The target is the phage gp6-like head-tail connector protein.

Target sequence: MITLTDIKQHLRLDLNPDSETDPELQRMLDAAMDHVSQYLNRPVPWTDESSSEDVFPASVQAAVLLIVGDLYENREGATNGSVITANPTVERLLHMYRVGLGV

Starting binder: SKKVYREKFNINGHTYEMELEVDEDMSEREFVNKLMRAAWKVRRSFRRNLRRDAKGLSEEEYQRLRMEFLEILADIALYIIQDFPRRKSH

A model of the two together, with the target as the first chain:
């Protein structure tokens, strides 16, 4: 599971807890996870049915962090209505784990 | 047991380098964090250069350069992820 510490390290933010900004970062993480889950058409992380282990591949984790970064940058300076548009980096990191597409 | 990834590329006359050092016994979470910190750093440098160069670019050229960067970043990230000793195979 990706944590706020992971996000703060990714974005080079102060690691100290911040009761005002931490909920905002958590909402961005939740949004990124929902986006990735929708794109993959599966829960994220998912459970391997034979081993009962959670599966959260490195490329999927990377995609989540990229999306959080995009949300954070758009919140910090640009437009409020900016889309998490199709990003080739994100799509390529996720592609091999999509389900229901006839791979 | 350390491994250093150093990937250089050029876009529109600017040279970029994505570098990270990983321990081969590092957790997958720590690995992803290092990778993405490196990716974010080079992306920030690219965006600064692209913004500076945009004054002389058509919209088509601007988007082409942006897409070129995003494809290279994907190539490097996927290569490093595949090369890192991972066990979540399938």
């Amino acid at each position: 599971m990706i944590t706020l510490t992971d996000i703060k390290q990714h974005l080079r933010l102060d690691l100290n807890p911040d009761s005002e900004t931490d909920p905002e970062l958590q909402r961005m993480l939740d949004a990124a996870m929902d986006h990735v889950s929708q794109y993959l058409n599966r829960p994220v992380p998912w459970t391997d049915e034979s081993s009962s282990e959670d599966v959260f591949p490195a490329s999927v984790q990377a995609a989540v962090l990229l999306i959080v970064g995009d949300l954070y940058e758009n919140r910090e300076g640009a437009t409020n209505g900016s889309v998490i548009t199709a990003n080739p980096t994100v799509e390529r990191l996720l592609h091999m784990y999509r389900v229901g597409l006839g791979v | 047991s350390k491994k250093v990834y150093r990937e250089k590329f050029n876009i529109n006359g600017h040279t970029y380098e994505m570098e990270l050092e990983v321990d081969e016994d590092m957790s997958e979470r720590e690995f992803v964090n290092k990778l993405m910190r490196a990716a974010w750093k080079v992306r920030r440098s690219f965006r600064r250069n692209l913004r500076r160069d945009a004054k002389g670019l058509s919209e088509e050229e601007y988007q082409r350069l942006r897409m070129e960067f995003l494809e290279i970043l994907a190539d490097i990230a996927l290569y490093i992820i595949q090369d890192f000793p991972r066990r979540k195979s399938h």

Everything that follows, the structures and the verdicts on binding alike, is a computer model's prediction scored at the interface, and none of it has been measured at the bench.

## L70→V with L73→E

By the model's reckoning, the L70→V, L73→E variant is a far weaker binder than the running best, which for now is the starting design. Both residues sit on the binder's helix 2. In the starting design, L70 lies against the target's N87 and P88 and its backbone hydrogen-bonds to T89, while L73 also rests on T89. With both substitutions, the model no longer settles on an arrangement it trusts, so there are no new contacts to read. A likely contributor is the glutamate, which puts a charge where a greasy side chain had been, but the two changes came together and can't be separated. The starting design stays.

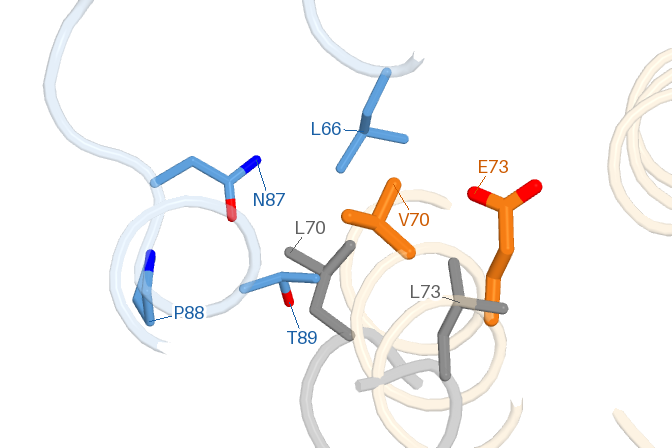
Close-up of L70→V and L73→E, old side chains in gray and new ones in orange, with the target's L66, N87, P88 and T89 in blue. Here and below, any dashes link polar atoms that lie close in one sampled model; only those that persist from model to model count as bonds in the text.

## E71→G with L78→S

Predicted affinity class for E71→G plus L78→S: unaltered. Both positions are on helix 2, facing the target's R92. E71 starts with a salt bridge to R92 and a contact with P88; glycine has no side chain to offer and keeps neither. L78 starts against R92 and L93, and the small serine only just reaches L93. That looks like a real loss, yet the prediction holds level. One possible reason is compensation: over on helix 1, the binder's W40 picks up contacts with the target's R12 and Y72 and a hydrogen bond to the backbone of L11. The running best is unchanged.

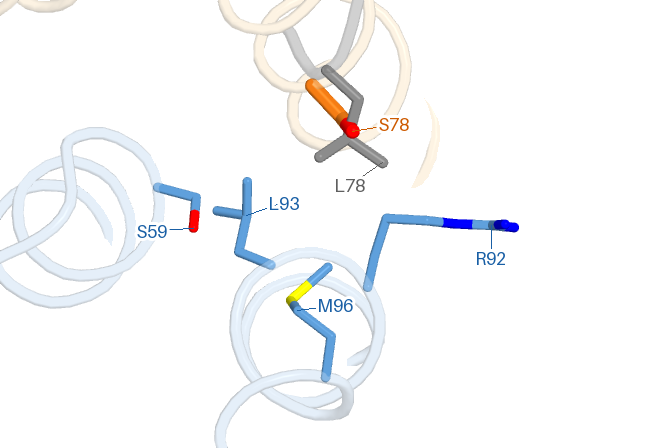
Close-up of L78→S, with the target's S59, R92, L93 and M96.

## R47→M

With R47→M in place, predicted binding to the target is about the same as for the running best. R47 is on helix 1, where it forms a salt bridge with the target's E73. Methionine carries no charge, so that bridge goes, and the new side chain only grazes E73. The binder's R43 loses its own salt bridge to E73 as well, though it isn't the residue that changed. The contacts show what is given up but not what makes up for it. The substitution isn't carried forward, but keep this position in mind.

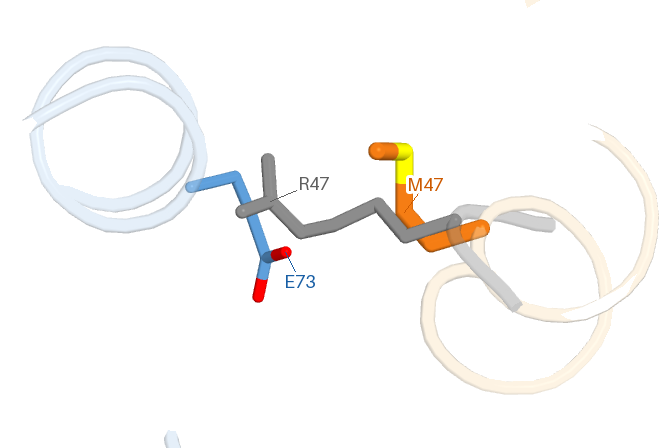
Close-up of R47→M beside the target's E73, with the old binder laid onto the new pose.

## W40→F, R43→L and P85→Q

By the model's reckoning, the W40→F, R43→L, P85→Q variant is a stronger binder than the running best. W40, on helix 1, starts against the target's H10, L11, G69 and E73. Phenylalanine keeps H10, L11 and G69 and swaps E73 for L65. One helical turn on, R43 gives up salt bridges to D70 and E73, and leucine lies against G69 and E73 instead. Q85, near the end of helix 2, just brushes A58.

The whole pose shifts too. The binder's R66 now forms a salt bridge with the target's D70, and L73 reaches L66, while L70 loses its contact with P88 and its backbone bond to T89. A reasonable inference is that a smaller aromatic ring suits this largely nonpolar patch, but no single substitution can claim the gain. All three are carried forward.

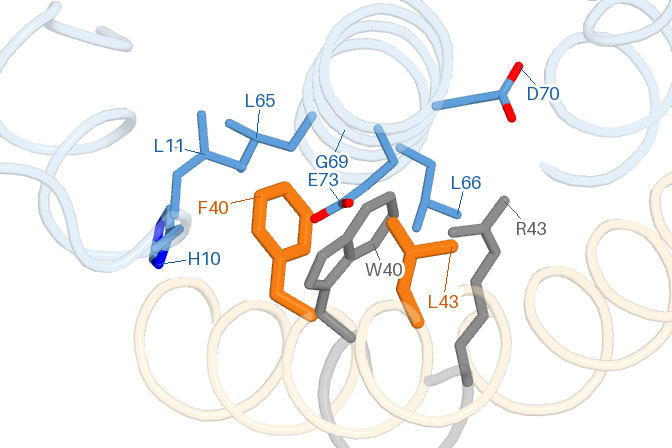
Close-up of W40→F and R43→L, with the target's H10, L11, L65, L66, G69, D70 and E73.

## R66→Q

Predicted affinity class for R66→Q: severely compromised. This one is a single substitution, so the drop follows from it alone. R66 is on helix 2, where it forms a salt bridge with the target's D70 and rests against D70 and N74. Glutamine is shorter and uncharged, and here it finds no lasting contact with the target at all.

The pose moves again. The binder's R47 picks up a salt bridge to D70, but F40 lets go of L11, and L43 loses both G69 and E73. The likely reason for the fall is the missing positive charge opposite D70, and the replacement bridge from R47 evidently doesn't make good the damage. The running best keeps R66.

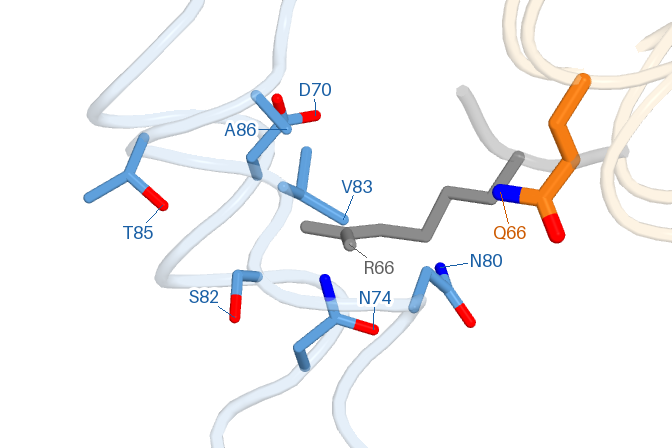
Close-up of R66→Q, with the target's D70, N74, N80, S82, V83, T85 and A86.

## L43→F

With L43→F in place, predicted binding to the target is about the same as for the running best. L43 is the helix 1 leucine that arrived with W40→F, and it touches the target's G69 and E73. Phenylalanine touches both and adds D70. Elsewhere the binder loses two polar links: R47's hydrogen bond to the backbone of E73, and E71's salt bridge with R92. The extra contact may simply be offset by those losses. Leucine stays.

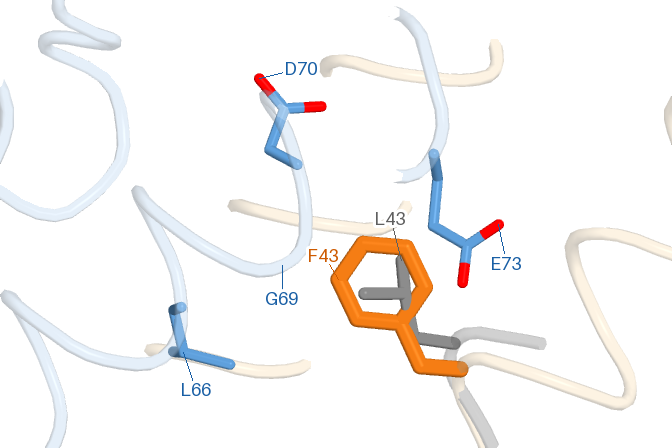
Close-up of L43→F, with the target's L66, G69, D70 and E73.

## R47→M, again

By the model's reckoning, the R47→M variant is now a stronger binder than the running best. The same substitution made no difference in the starting design, but its surroundings have changed. There, R47 had a salt bridge to the target's E73 to lose. Here it has only a hydrogen bond to E73's backbone, plus side-chain contact, and methionine keeps the side-chain contact. Meanwhile the binder's R51, one turn further along helix 1, gains a salt bridge to E73.

So the likely logic is that E73 still has a positive partner, while position 47 no longer has to bring a charge into the interface. The lesson is that a substitution's value depends on its neighbors. M47 is carried forward.

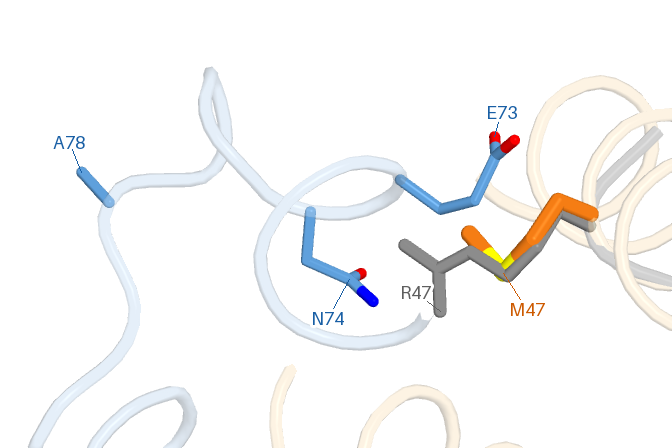
Close-up of R47→M in the updated binder, with the target's E73, N74 and A78.

## K41→D with M67→K

Predicted affinity class for K41→D plus M67→K: improved. K41, on helix 1, has no lasting contact with the target. Aspartate in its place forms a salt bridge with the target's R12. On helix 2, M67 leaves its contact with N87, and the lysine there only skims T89. The binder's R44 also gains a hydrogen bond to the backbone of L11, though R37 now sits close to R12, positive beside positive.

The plausible source of the gain is the new pairing of opposite charges at R12, since lysine at 67 makes so little contact. Still, the two came as a pair, and both are carried forward.

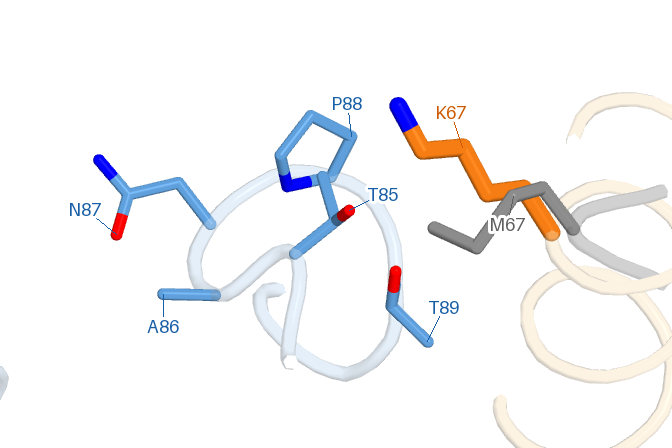
Close-up of M67→K, with the target's T85, A86, N87, P88 and T89.

## R37→S with R44→F

With R37→S and R44→F in place, predicted binding to the target is about the same as for the running best. Both residues are on helix 1, and both arginines crowd the target's R12. Serine at 37 takes the like charge away but only just touches H10. Phenylalanine at 44 lies against L11, R12 and E73, but gives up arginine's hydrogen bonds to the backbone of H10 and L11. The binder's N33 and M36 both lose contact with H10 as well.

Easing the repulsion at R12 may help, but these losses could cancel it. Neither substitution is kept.

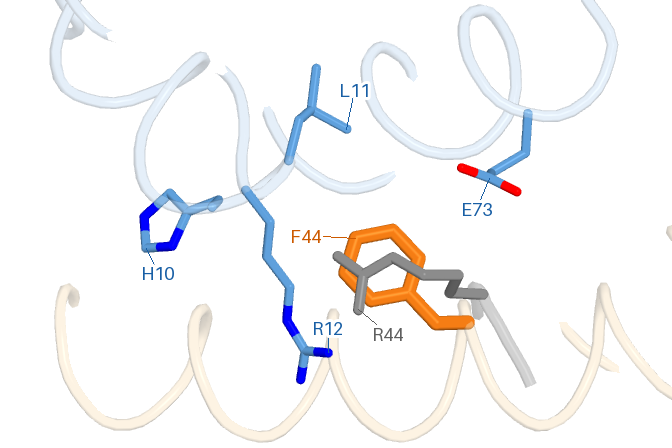
Close-up of R44→F, with the target's H10, L11, R12 and E73.

## V32→L, N33→S, R37→D and K67→M

By the model's reckoning, the variant with V32→L, N33→S, R37→D and K67→M is a stronger binder than the running best. The first three are on helix 1. L32 keeps valine's contact with the target's Q61 but drops A58. S33 trades contact with H10 for a hydrogen bond to Q9. D37 replaces an arginine crowding R12 and hydrogen-bonds to Q9 and H10. On helix 2, M67 returns to the starting residue and touches N87 and T89, where lysine barely reached.

There are costs: E28 loses a hydrogen bond to the backbone of A58, R29 its salt bridge with D6, and R44 its bond to the backbone of L11. My inference is that polar, uncharged-or-negative side chains suit the stretch around Q9, H10 and R12 better than another arginine does. With four changes at once, that stays an inference. All four are carried forward.

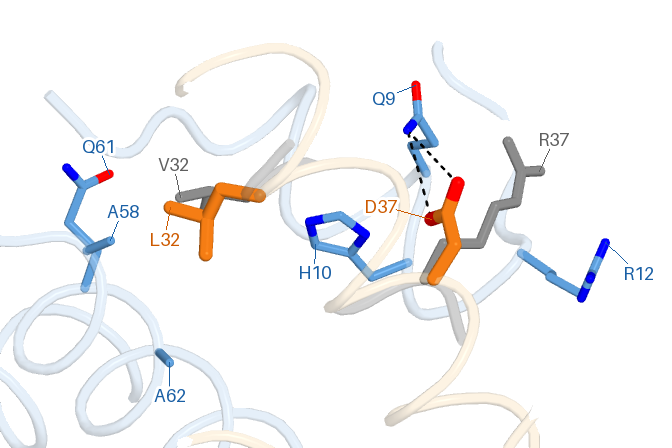
Close-up of V32→L and R37→D, with the target's Q9, H10, R12, A58, Q61 and A62.

## F40→L with I81→F

Predicted affinity class for F40→L plus I81→F: severely compromised. F40, on helix 1, touches the target's H10, L11, L65 and G69. I81, on helix 2, touches A58 and S59. With both changed, the model again finds no arrangement it trusts. Leucine is still greasy but has no aromatic ring, and phenylalanine is bulkier than isoleucine; either could be the trouble, and nothing here tells them apart. The running best keeps F40 and I81.

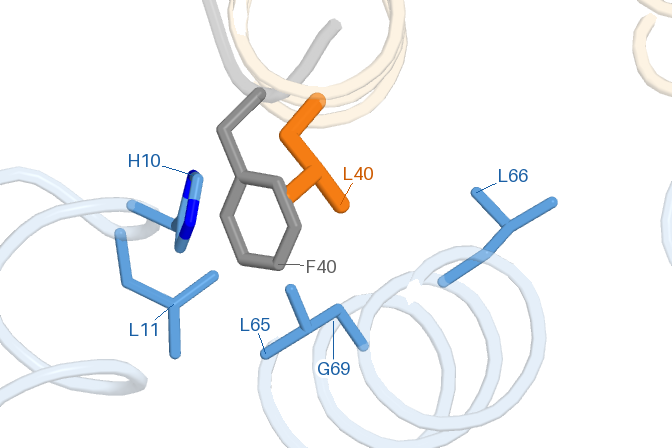
Close-up of F40→L, with the target's H10, L11, L65, L66 and G69.

## N10→T, E59→L, E71→G and F84→Y

With N10→T, E59→L, E71→G and F84→Y in place, predicted binding to the target is about the same as for the running best. N10, on a strand, and F84, on helix 2, have no lasting contact with the target before or after. L59, also on helix 2, newly touches T79. E71 gives up its contact with T89, and glycine only grazes P88 and R92. The binder's E28 and M67 also lose contacts, with A58 and T89. It seems likely that little changes because most of these positions lie at or beyond the interface's edge. None is kept.

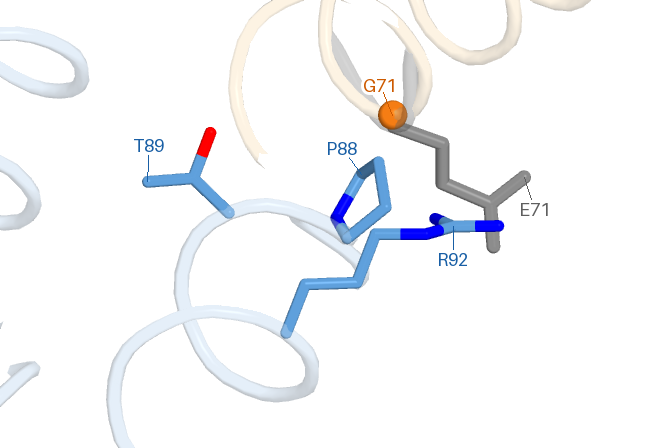
Close-up of E71→G, with the target's P88, T89 and R92.

## E59→D with L70→M

By the model's reckoning, the E59→D, L70→M variant is as good a binder as the running best. Both are on helix 2. D59 only skims the target's N80. L70 touches D70 alone, while the longer methionine reaches L66, D70 and T89. The binder's M67, though, lets go of T89, so one contact there may just stand in for another. The running best stands.

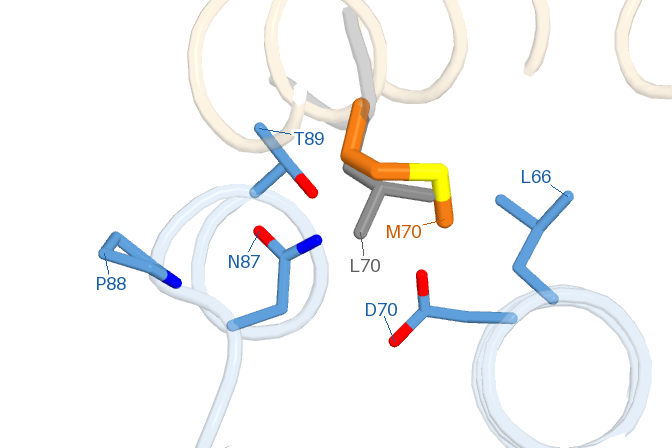
Close-up of L70→M, with the target's L66, D70, N87, P88 and T89.

## L43→N with M47→H

Predicted affinity class for L43→N plus M47→H: unaltered. On helix 1, leucine's contacts with the target's G69 and E73 give way to a hydrogen bond from N43 to the backbone of G69. H47 still touches E73 and adds a hydrogen bond to N74. Polar side chains evidently can find partners here, perhaps at the price of the greasy contact they replace. L43 and M47 stay.

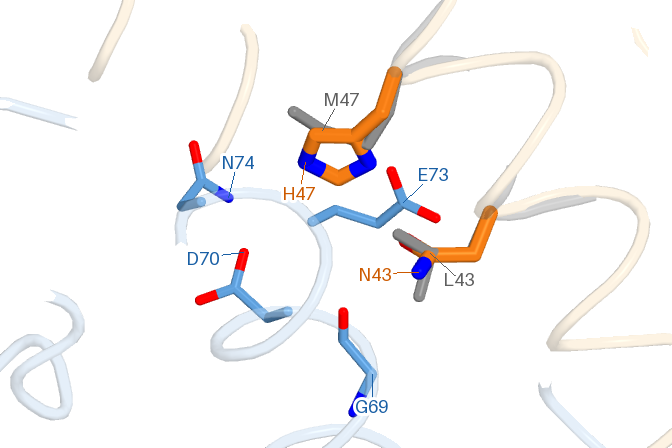
Close-up of L43→N and M47→H, with the target's G69, D70, E73 and N74.

## Q63→E

With Q63→E in place, predicted binding to the target is about the same as for the running best. Q63 is on helix 2 with no lasting contact, and glutamate merely brushes the target's T79 and V83. The binder's M67 loses T89. With so little contact at stake, a flat result is unsurprising. Q63 remains.

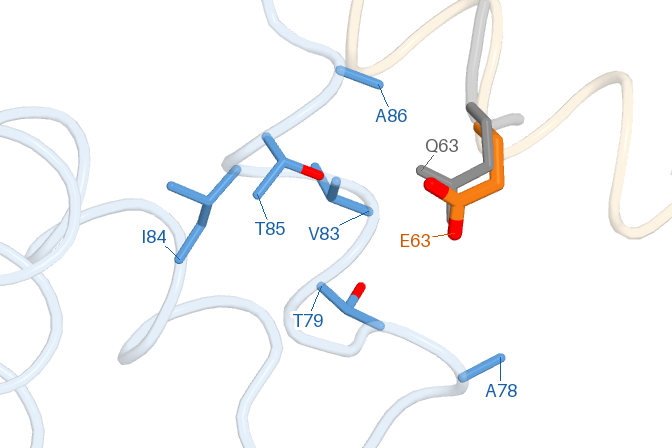
Close-up of Q63→E, with the target's A78, T79, V83, I84, T85 and A86.

## L78→F

By the model's reckoning, the L78→F variant is as good a binder as the running best. L78, on helix 2, rests on the target's L93 and M96. Phenylalanine keeps both and adds R92. Leucine probably fills this nonpolar spot well enough already, so the larger ring gains nothing visible. L78 stays.

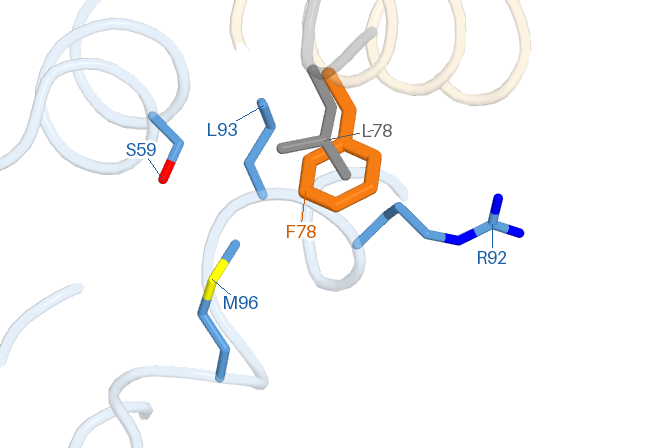
Close-up of L78→F, with the target's S59, R92, L93 and M96.

## L70→F, E71→Q, A74→T and L78→M

Predicted affinity class for L70→F, E71→Q, A74→T and L78→M together: unaltered. All four are on helix 2. F70 keeps contact with the target's D70, and its backbone bonds to T89. Q71 still touches T89 and adds a backbone bond to it. T74 keeps V90 and L93 and adds T89. M78 swaps M96 for R92 and holds L93. On paper that's a richer set of contacts, and the contacts don't explain why it brings no gain. None of the four is kept.

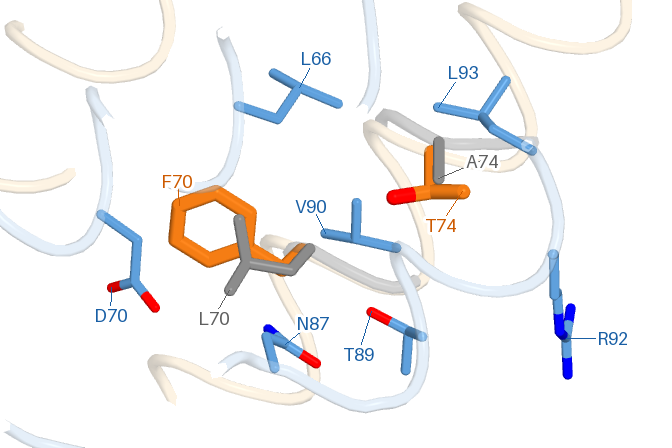
Close-up of L70→F and A74→T, with the target's L66, D70, N87, T89, V90, R92 and L93.

## G56→K with Y62→Q

With G56→K and Y62→Q in place, predicted binding to the target is about the same as for the running best. Position 56, at the end of helix 1, has no lasting contact either way. Y62, on helix 2, hydrogen-bonds to the target's N74, and glutamine loses that. The binder's A74 gains T89 while M67 loses it. The tyrosine's bond is probably worth little on its own. The running best is unchanged.

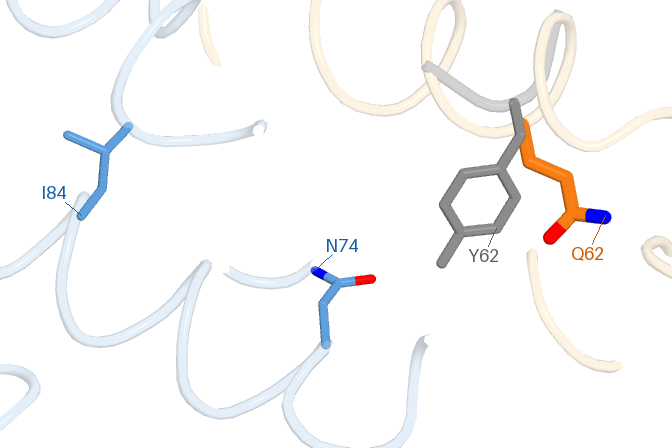
Close-up of Y62→Q, with the target's N74 and I84.

## D41→S with E71→S

By the model's reckoning, the D41→S, E71→S variant is as good a binder as the running best. On helix 1, serine can't replace D41's salt bridge with the target's R12, and it makes no lasting contact. On helix 2, S71 leaves T89 but hydrogen-bonds to R92. The binder's S33 also loses its bond to Q9. The new bond to R92 may offset some of this, but the pair can't be split. Neither serine is kept.

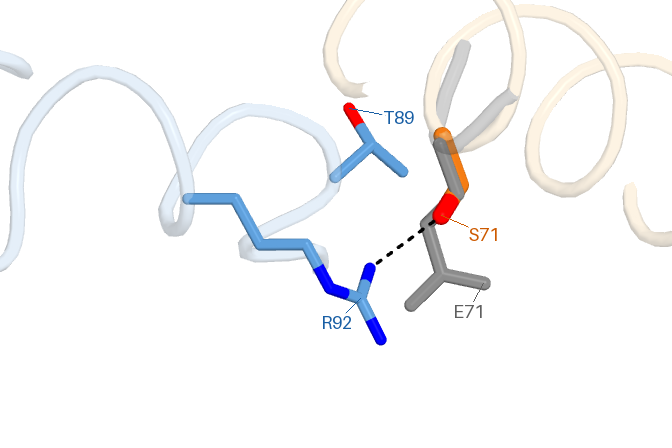
Close-up of E71→S, with the target's T89 and R92.

## What this target wants

The overall best is the variant that brought in L32, S33, D37 and M67, on top of the earlier F40, D41, L43, M47 and Q85. It is predicted to bind far better than the starting design.

Final binder: SKKVYREKFNINGHTYEMELEVDEDMSEREFLSKLMDAAFDVLRSFMRNLRRDAKGLSEEEYQRLRMEFLEILADIALYIIQDFQRRKSH

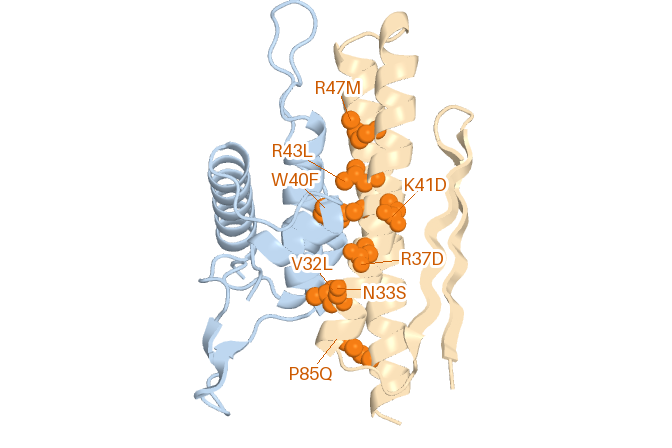
The whole final complex, target in pale blue and binder in pale orange, with the side chains that differ from the start shown as orange spheres.

So what do the predictions favor? On helix 1, an aromatic side chain at 40, set among the target's H10, L11, L65 and G69. Phenylalanine arrived with a gain, and leucine came with a collapse, though in company both times. Near it, 43 and 47 do well with nonpolar side chains against G69 and E73, and both tolerate polar ones. M47 helps only once its surroundings suit it, with R51 there to answer E73's charge.

Around the target's R12, the predictions lean toward acids at 37 and 41 rather than more positive charge. That lean is soft, because serine at either position, in a pair, leaves the outcome level.

On helix 2, keep the arginine at 66 opposite D70: that is the clearest single result here. Be wary of a charge at 73, and of changing 81 along with 40, since both pairs cost a great deal. Positions 70, 71, 74 and 78 look forgiving: 70 accepts larger nonpolar side chains, and 78 accepts anything from serine to phenylalanine. M36, against H10, A62, L65 and L66, and D75, paired with R92, both hold contacts in the final model, but neither was ever changed, so their worth is untested.

Above all, don't just count contacts. Several variants gained them with no predicted benefit. What the predictions favor is a greasy helix 1 center, with charges placed where the target has an opposite one to meet them.